# Side-chain changes in a minibinder against a Rhodobacterales serine protease

A methionine, with its flexible, sulfur-bearing side chain, lies among the strands that form the binding site on this target, a serine protease from Rhodobacterales. The sequence may represent just one domain.

Target: MKIVLTLFLLAFASLSHAQGLRLFSLGALSDGEDWQAVGRIDIAGEAFCTGALIAPDLVLTAAHCLYDPATRQPVALDQLQFKAGWRNGRASAYRYVSAAVHHPAYVFEASPGPERVSVDIALLRLQVPIEDPGIEPFAVDHEPGTGDRVGVVSYAHGRNDAPSVQEMCSVLARQQGMLMMNCAVDFGSSGSPVFSFSSGRPRIVSVVSSKAKANGQDVSLGVALHSALDDLRARIGNPQGTSQSLGGTSAKFVRP

Starting minibinder: SEADKIGVTPLEILLPDGKPRLSFVLAFENKDGEPALYILILSEEQVENAEDRVEAHIEEILAR

Structure prediction before any mutation:
Amino acid sequence: MKIVLTLFLLAFASLSHAQGLRLFSLGALSDGEDWQAVGRIDIAGEAFCTGALIAPDLVLTAAHCLYDPATRQPVALDQLQFKAGWRNGRASAYRYVSAAVHHPAYVFEASPGPERVSVDIALLRLQVPIEDPGIEPFAVDHEPGTGDRVGVVSYAHGRNDAPSVQEMCSVLARQQGMLMMNCAVDFGSSGSPVFSFSSGRPRIVSVVSSKAKANGQDVSLGVALHSALDDLRARIGNPQGTSQSLGGTSAKFVRP
Amino acid sequence: SEADKIGVTPLEILLPDGKPRLSFVLAFENKDGEPALYILILSEEQVENAEDRVEAHIEEILAR
């Protein structure tokens, strides 16, 4: 009788241990102080995405956020506004965008699917860098492995006045530049940073592209950040006012 | 038919147990112009009937 009870208790302990990994994911960091470099991106005054500061003047987001969802056309840069640390109708910093690039293989009108997801990444350059000491850009790390613990910070419908934090999700699967995660995401979560916490500090490892259902389970799909981000940094160019293009017409207005 | 508008992309998805699984991403654009993605992950035992399982999953999607 004692041996049978012991085996039963060990089985329950194993189940309890697995479930304990999800506790308090949304409450611990929802005050917004640790996430000041995550922001809302307003698009044409009617839509929004999430983005994160990765340098004082660079915001990481999804490529599809550069398109107006109603017209399906690219948005003009003056229709994009980054609102760092957006909470309760206020941002800690407001910035307009001076340049935007997305992955060269991204085509907005392409069929949805893994190939489109794997290249759904963009950078925005801010007109003025955010130098506020309370708004510290996030470091970027290599993409996570399957089974790794991750978290998402996002703005979404029904909670677009404050960021939502989910720290207790994991990478379910990987495939050639795409990550599948069991993070809860809703509309407006596009471009949200995905974090690893393994170093003791949040480091960005992916960007949310879309949601899906996998065998009936809600999942999020994200872009693996690797050489694509380095290419985007090169394409968005130098923040200085001098032209870097060959034959540069803009060089005629070179600053001292 | 409406089933013909569903893009089907086969791929192998690596799970945490280190074993690749034959999987299918079923993708279409809904009436609001938004992508809808469904992923069917097959066990090793299910691979022999993969085409039938994909067609059944498409039928479930279209019934919604």

Every structure and outcome here is a computed prediction, with no assay behind it. The binder has 64 residues, and all higher-numbered residues, including that methionine, Met180, are the target's. Each variant is made from and compared with the incumbent, the best design so far.

## E12R and L40V

Binder Glu12, in strand 1, grazes target Arg174 and Gln175, while Leu40, in strand 3, grazes Asn215. Are E12R and L40V together favourable or unfavourable for binding?

Unfavourable, by prediction, so the start remains the incumbent. Both new residues stay peripheral, and binder Tyr38 gains a hydrogen bond to the Gly216 backbone. Reversing a charge near Arg174 may cost something, but neither change is isolated.

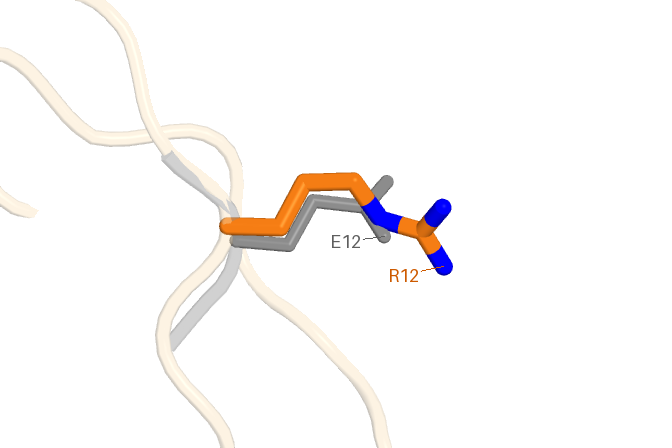
E12R, with the old side chain gray and the new one orange; target residues, blue in other close-ups, are too distant to appear. Throughout, dashed lines are the polar contacts of just the one model drawn; the discussion ignores those that don't recur across predictions.

## I13N and A27L

Binder Ile13, in strand 1, rests against Ala173, and Ala27, in strand 2, against Pro112. What would you expect I13N and A27L to do to binding strength?

Probably weaken it greatly. The variant cannot be placed reliably on the target. Either a polar amide in a nonpolar contact or crowding at Pro112 could be responsible.

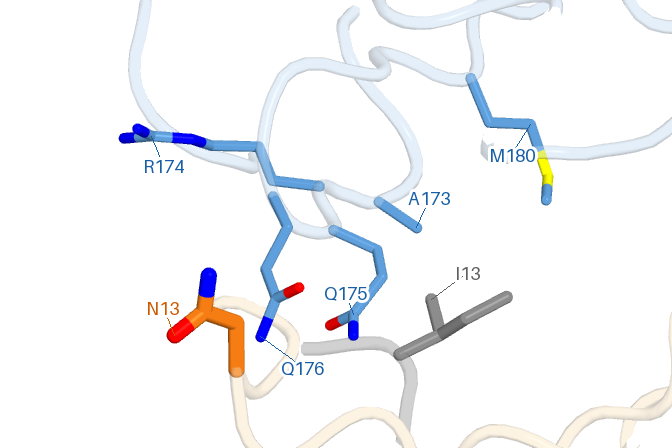
I13N overlaid on the incumbent's pose, near target Ala173, Gln175 and Met180.

## I13Q and E29I

Binder Ile13 contacts Ala173, and Glu29, in strand 2, forms a salt bridge with target Arg72. Would you expect I13Q and E29I to loosen the binder's hold?

Yes, the predicted hold loosens sharply, and no dependable bound arrangement emerges. Both variants with a polar residue 13 fare badly, though here isoleucine also removes the charge needed for the salt bridge.

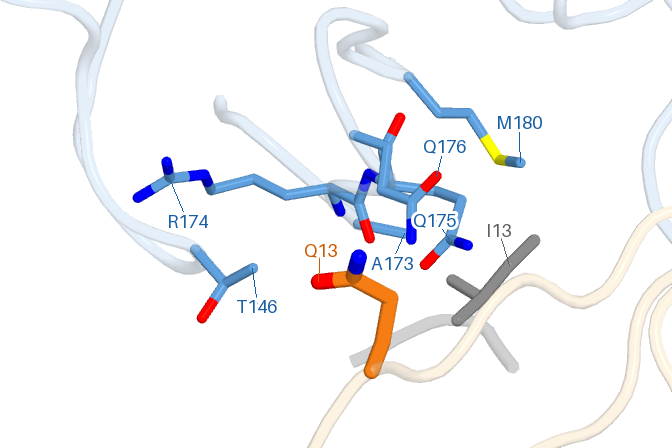
I13Q overlaid on the incumbent's pose, near target Ala173, Arg174 and Met180.

## L14Y

Binder Leu14, in strand 1, brushes Thr146 and the stretch from Leu172 to Arg174. Would L14Y help or hurt the interaction?

Neither, really, as modelled, and the incumbent stays. Tyr14 makes a backbone hydrogen bond with Arg174 and other contacts appear, while binder Thr9 loses Pro114. The shifts may offset one another.

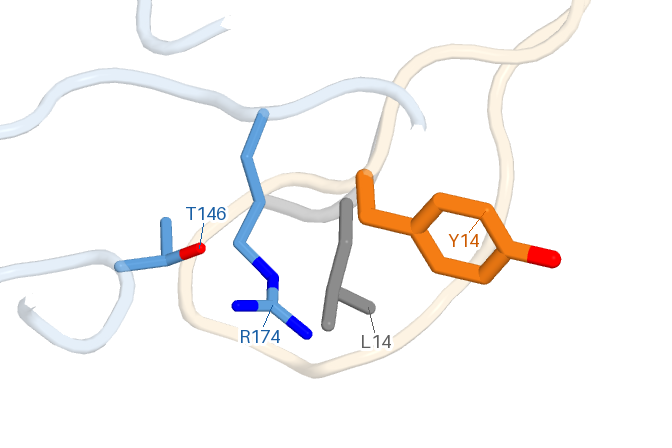
L14Y beside target Thr146 and Arg174.

## V25M

Binder Val25, in strand 2, leans on Pro114 in a target loop. Does V25M damage the interface?

No, it is predicted to benefit binding, and this variant becomes the incumbent. Met25 keeps Pro114 and reaches Gly113 and Met178, although binder Ile39 slips off Ala212. The longer, flexible side chain probably fills nonpolar space beyond valine's reach.

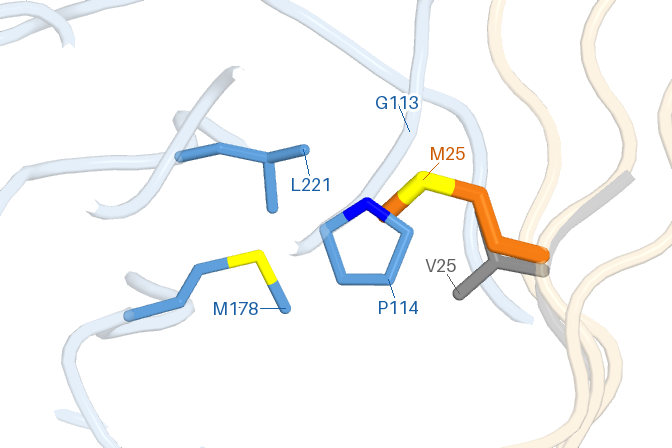
V25M with target Gly113, Pro114, Met178 and Leu221.

## L14E

In the new incumbent, binder Leu14 hydrogen-bonds to Arg174, backbone to backbone. Which direction does binding move with L14E?

Nowhere; predicted binding stays about flat, and leucine remains. Glu14 keeps the backbone bond, touches Thr146 and adds a salt bridge with Arg174. That charge pair may only repay the cost of shedding water.

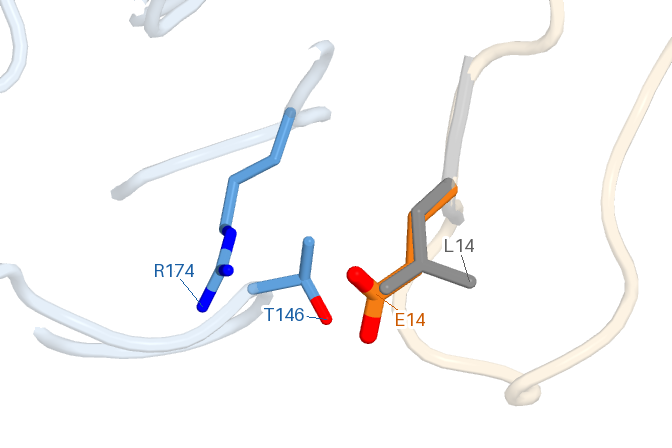
L14E beside target Thr146 and Arg174.

## I41T

Binder Ile41, in strand 3, lies against Met180, and its backbone hydrogen-bonds to Asn215. Is I41T favourable or unfavourable?

Strongly unfavourable in the prediction, which finds no trustworthy placement for the binder. Threonine is branched like isoleucine but smaller and polar, so the likely loss is hydrophobic cover for Met180.

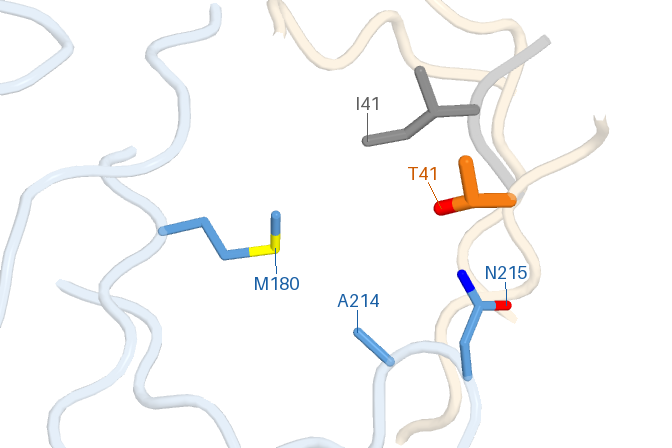
I41T with target Met180, Ala214 and Asn215.

## L15Q

Binder Leu15, in strand 1, only skims Thr146, Leu172 and Ala173. What, if anything, should L15Q do to binding?

It is expected to weaken it. Gln15 makes no lasting target contact. Binder Ile13 gains Met180, but Leu14 loses its backbone bond to Arg174 and Ile39 loses Leu221. Leucine may therefore help position the binder's strands while touching little itself.

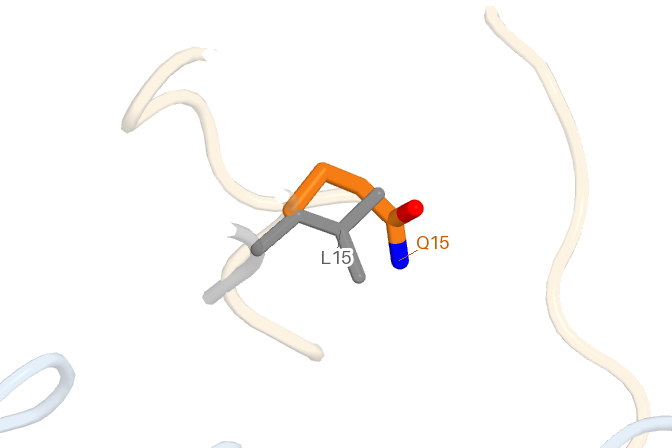
L15Q with the incumbent overlaid on the variant's pose and no target residue near enough to draw.

## L11F

Binder Leu11, in strand 1, sits against Pro114 and Gln175. Would you expect L11F to loosen the hold?

No, the modelled hold tightens, and L11F joins V25M in the incumbent. Phe11 keeps both partners and adds Met178, while binder residues 13 and 14 gain packing. The broad ring plausibly covers this patch more fully and settles the strand.

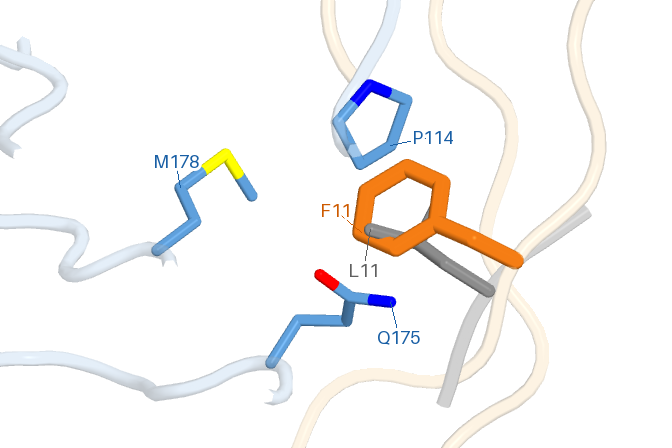
L11F with target Pro114, Gln175 and Met178.

## L37H and I41T

In strand 3, binder Leu37 contacts Pro112 and Ala212 and pairs with the Lys213 backbone, while Ile41 meets Met180 and Asn215. Would L37H with I41T help or hurt?

Hurt, and badly, according to the prediction, which yields no convincing complex. I41T was already very harmful alone, so this says little about histidine at position 37.

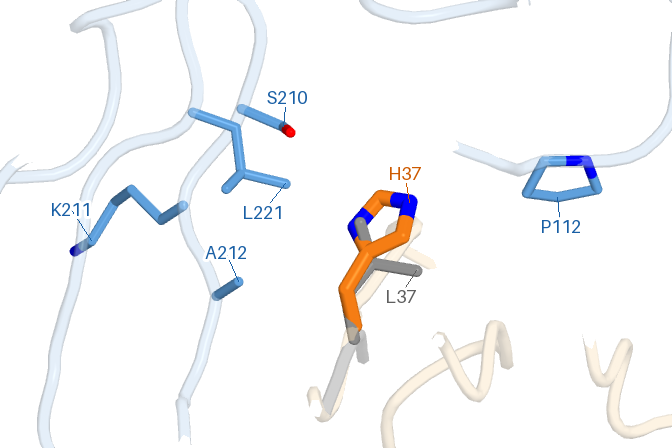
L37H with target Pro112, Lys211, Ala212 and Leu221.

## I39Y

Binder Ile39, in strand 3, nestles among Met180, Ala212, Ala214 and Leu221, with backbone bonds to Lys213 and Asn215. Can you tell whether I39Y damages the interface?

Yes, predicted binding suffers severely. Tyr39 keeps those contacts and adds Pro114 and Met178, but binder Phe11 loses that same pair and Ile13 loses Met180. The bulky ring seems to displace its neighbours, and may also bury a hydroxyl in nonpolar surroundings.

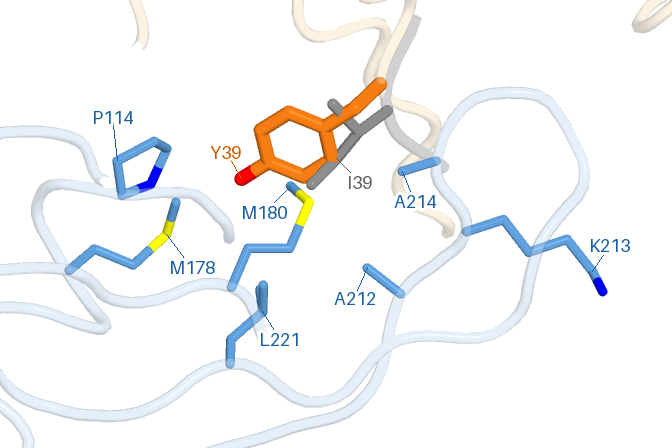
I39Y among target Pro114, Met178, Met180 and Leu221.

## L14F

Binder Leu14 now lies against Arg174 as well as bonding to its backbone. Which way does binding move with L14F?

Essentially nowhere, as computed, so the change is dropped. Phe14 keeps only the backbone bond, suggesting that side-chain packing here contributes little.

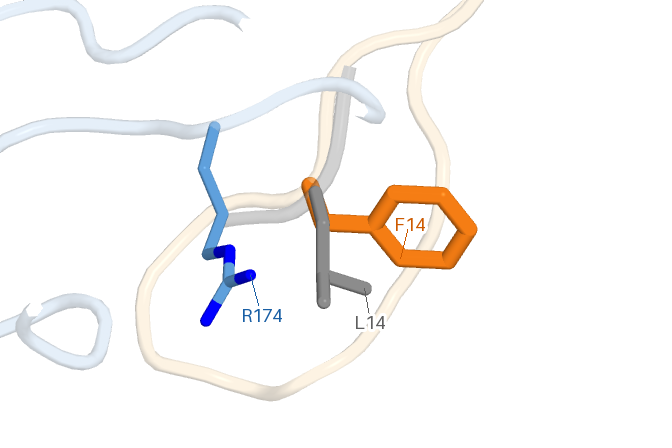
L14F beside target Arg174.

## I13L

Binder Ile13 now touches Ala173, Arg174 and Met180. Is I13L favourable or unfavourable?

Favourable, by prediction, and it enters the incumbent. Leu13 contacts Ala173 and Met180, binder Ile41 gains packing with Asn215, and Leu14 loses its packing with Arg174. These contacts do not clearly explain the gain; leucine's different branching may simply fit better.

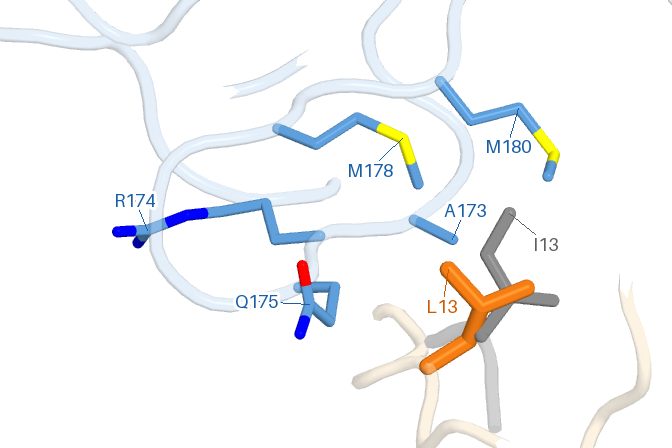
I13L with target Ala173, Arg174 and Met180.

## L14Y and Y38E

Binder Leu14 pairs with the Arg174 backbone, and Tyr38, in strand 3, lies along Lys213. What would you expect L14Y and Y38E to do to binding?

Probably strengthen it; the prediction improves, and both are carried forward. Tyr14 keeps the backbone bond, while Glu38 hardly reaches Lys213. The earlier neutrality of L14Y points toward Glu38, perhaps through longer-range attraction to the lysine, but neither change is tested alone in this background.

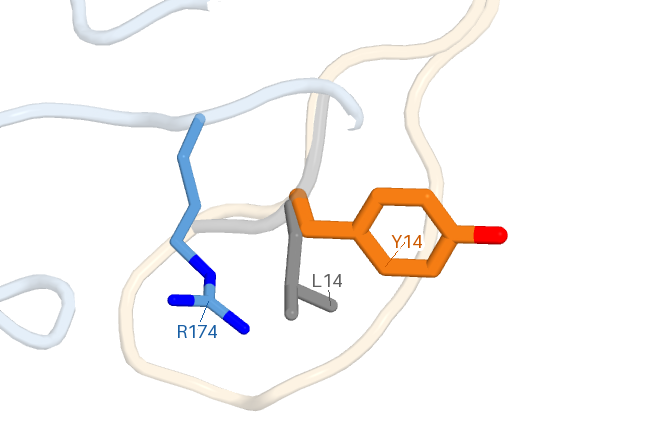
L14Y beside target Arg174.

## E12I and I39T

Binder Glu12 grazes Arg174 and Gln175, while Ile39 fits against Met180, Ala212, Ala214 and Leu221. Would E12I and I39T loosen the hold?

Yes, the computed hold loosens. Ile12 stays peripheral. Thr39 retains its backbone bonds but loses Ala212 and Leu221, and binder Ile41 loses Met180. An underfilled hydrophobic patch is a plausible cause, though E12I may contribute.

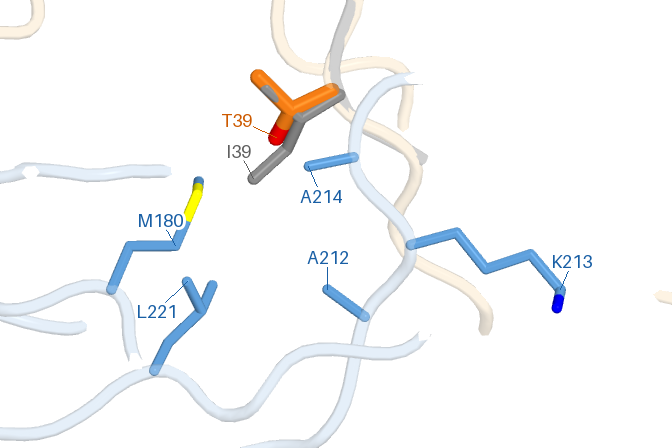
I39T among target Met180, Ala212, Ala214 and Leu221.

## P16A and V47L

In the binder's loops, Pro16 rests on Thr146 and Val47 has no persistent target partner. Would P16A with V47L help or hurt?

Neither, really, in the prediction, and the incumbent stands. Ala16 only brushes Thr146 and Leu172, and Leu47 stays off the interface, so little seems to be at stake.

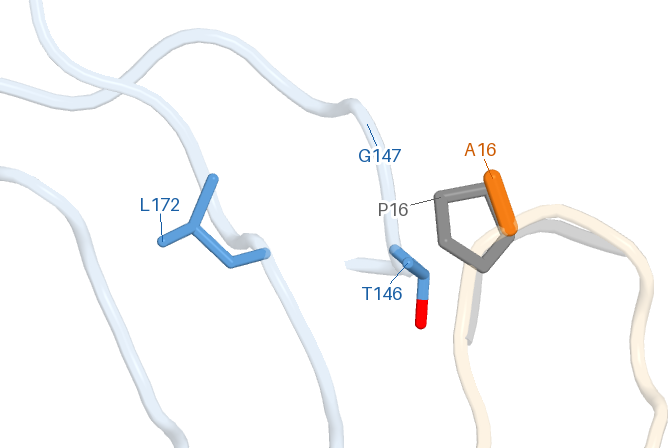
P16A near target Thr146, Gly147 and Leu172.

## Y14D

Binder Tyr14 holds Arg174 through its backbone. Does Y14D damage the interface?

No, binding is predicted to hold, and tyrosine stays. Asp14 makes the same bond. A main-chain interaction would explain why such different side chains serve about equally here.

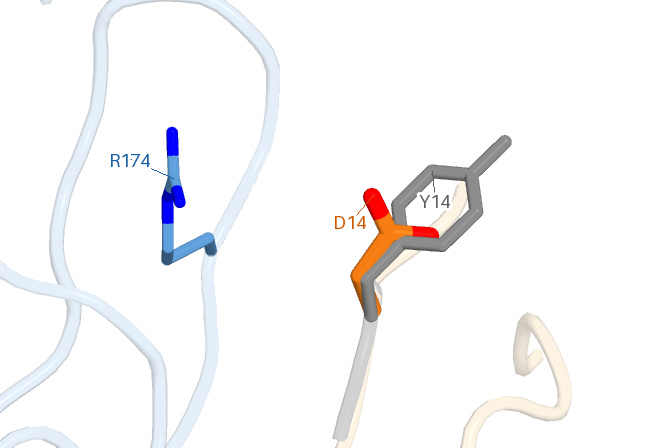
Y14D beside target Arg174.

## P16A

Binder Pro16 still rests on Thr146. Which direction does binding move with P16A alone?

Nowhere appreciable, as modelled, and proline is retained. Ala16 again skims Thr146 and Leu172, suggesting that the proline's contact is dispensable.

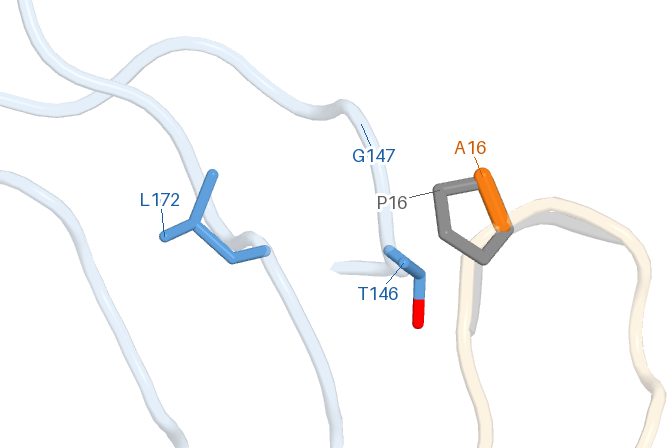
P16A with target Thr146, Gly147 and Leu172.

## What this target wants

The best design carries L11F, I13L, L14Y, V25M and Y38E. Its predicted binding is far better than that of the start, and its interface is modelled with confidence.

Final design: SEADKIGVTPFELYLPDGKPRLSFMLAFENKDGEPALEILILSEEQVENAEDRVEAHIEEILAR

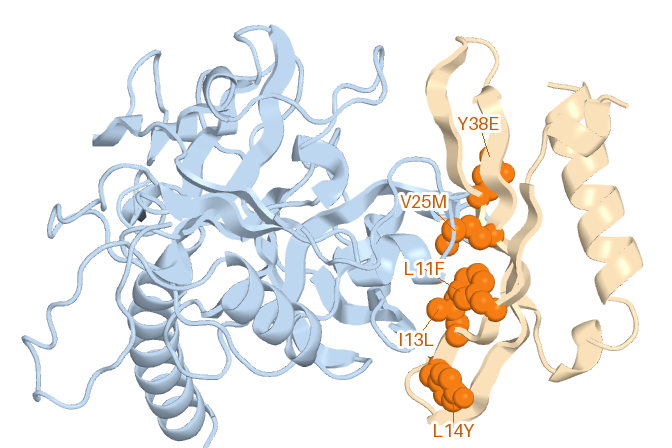
The final complex, with the target pale blue, the binder pale orange and side chains that differ from the start as orange spheres.

The predictions favor a binder whose strands hydrogen-bond to the target's backbone, through position 14 at Arg174 and positions 37 and 39 at Lys213 and Asn215, with well-fitted nonpolar side chains alongside. Binder Leu13, Ile39 and Ile41 surround Met180. Near Pro114, larger residues do better, with phenylalanine preferred at 11 and methionine at 25.

Position 14 accepts aliphatic, aromatic or acidic residues, and 16 tolerates alanine. Glutamate at 38 is favored in company with Tyr14. The predictions argue against threonine at 41, tyrosine at 39 and glutamine at 15. Less certainly, because the evidence comes from paired changes, they also discourage polar residues at 13 and threonine at 39.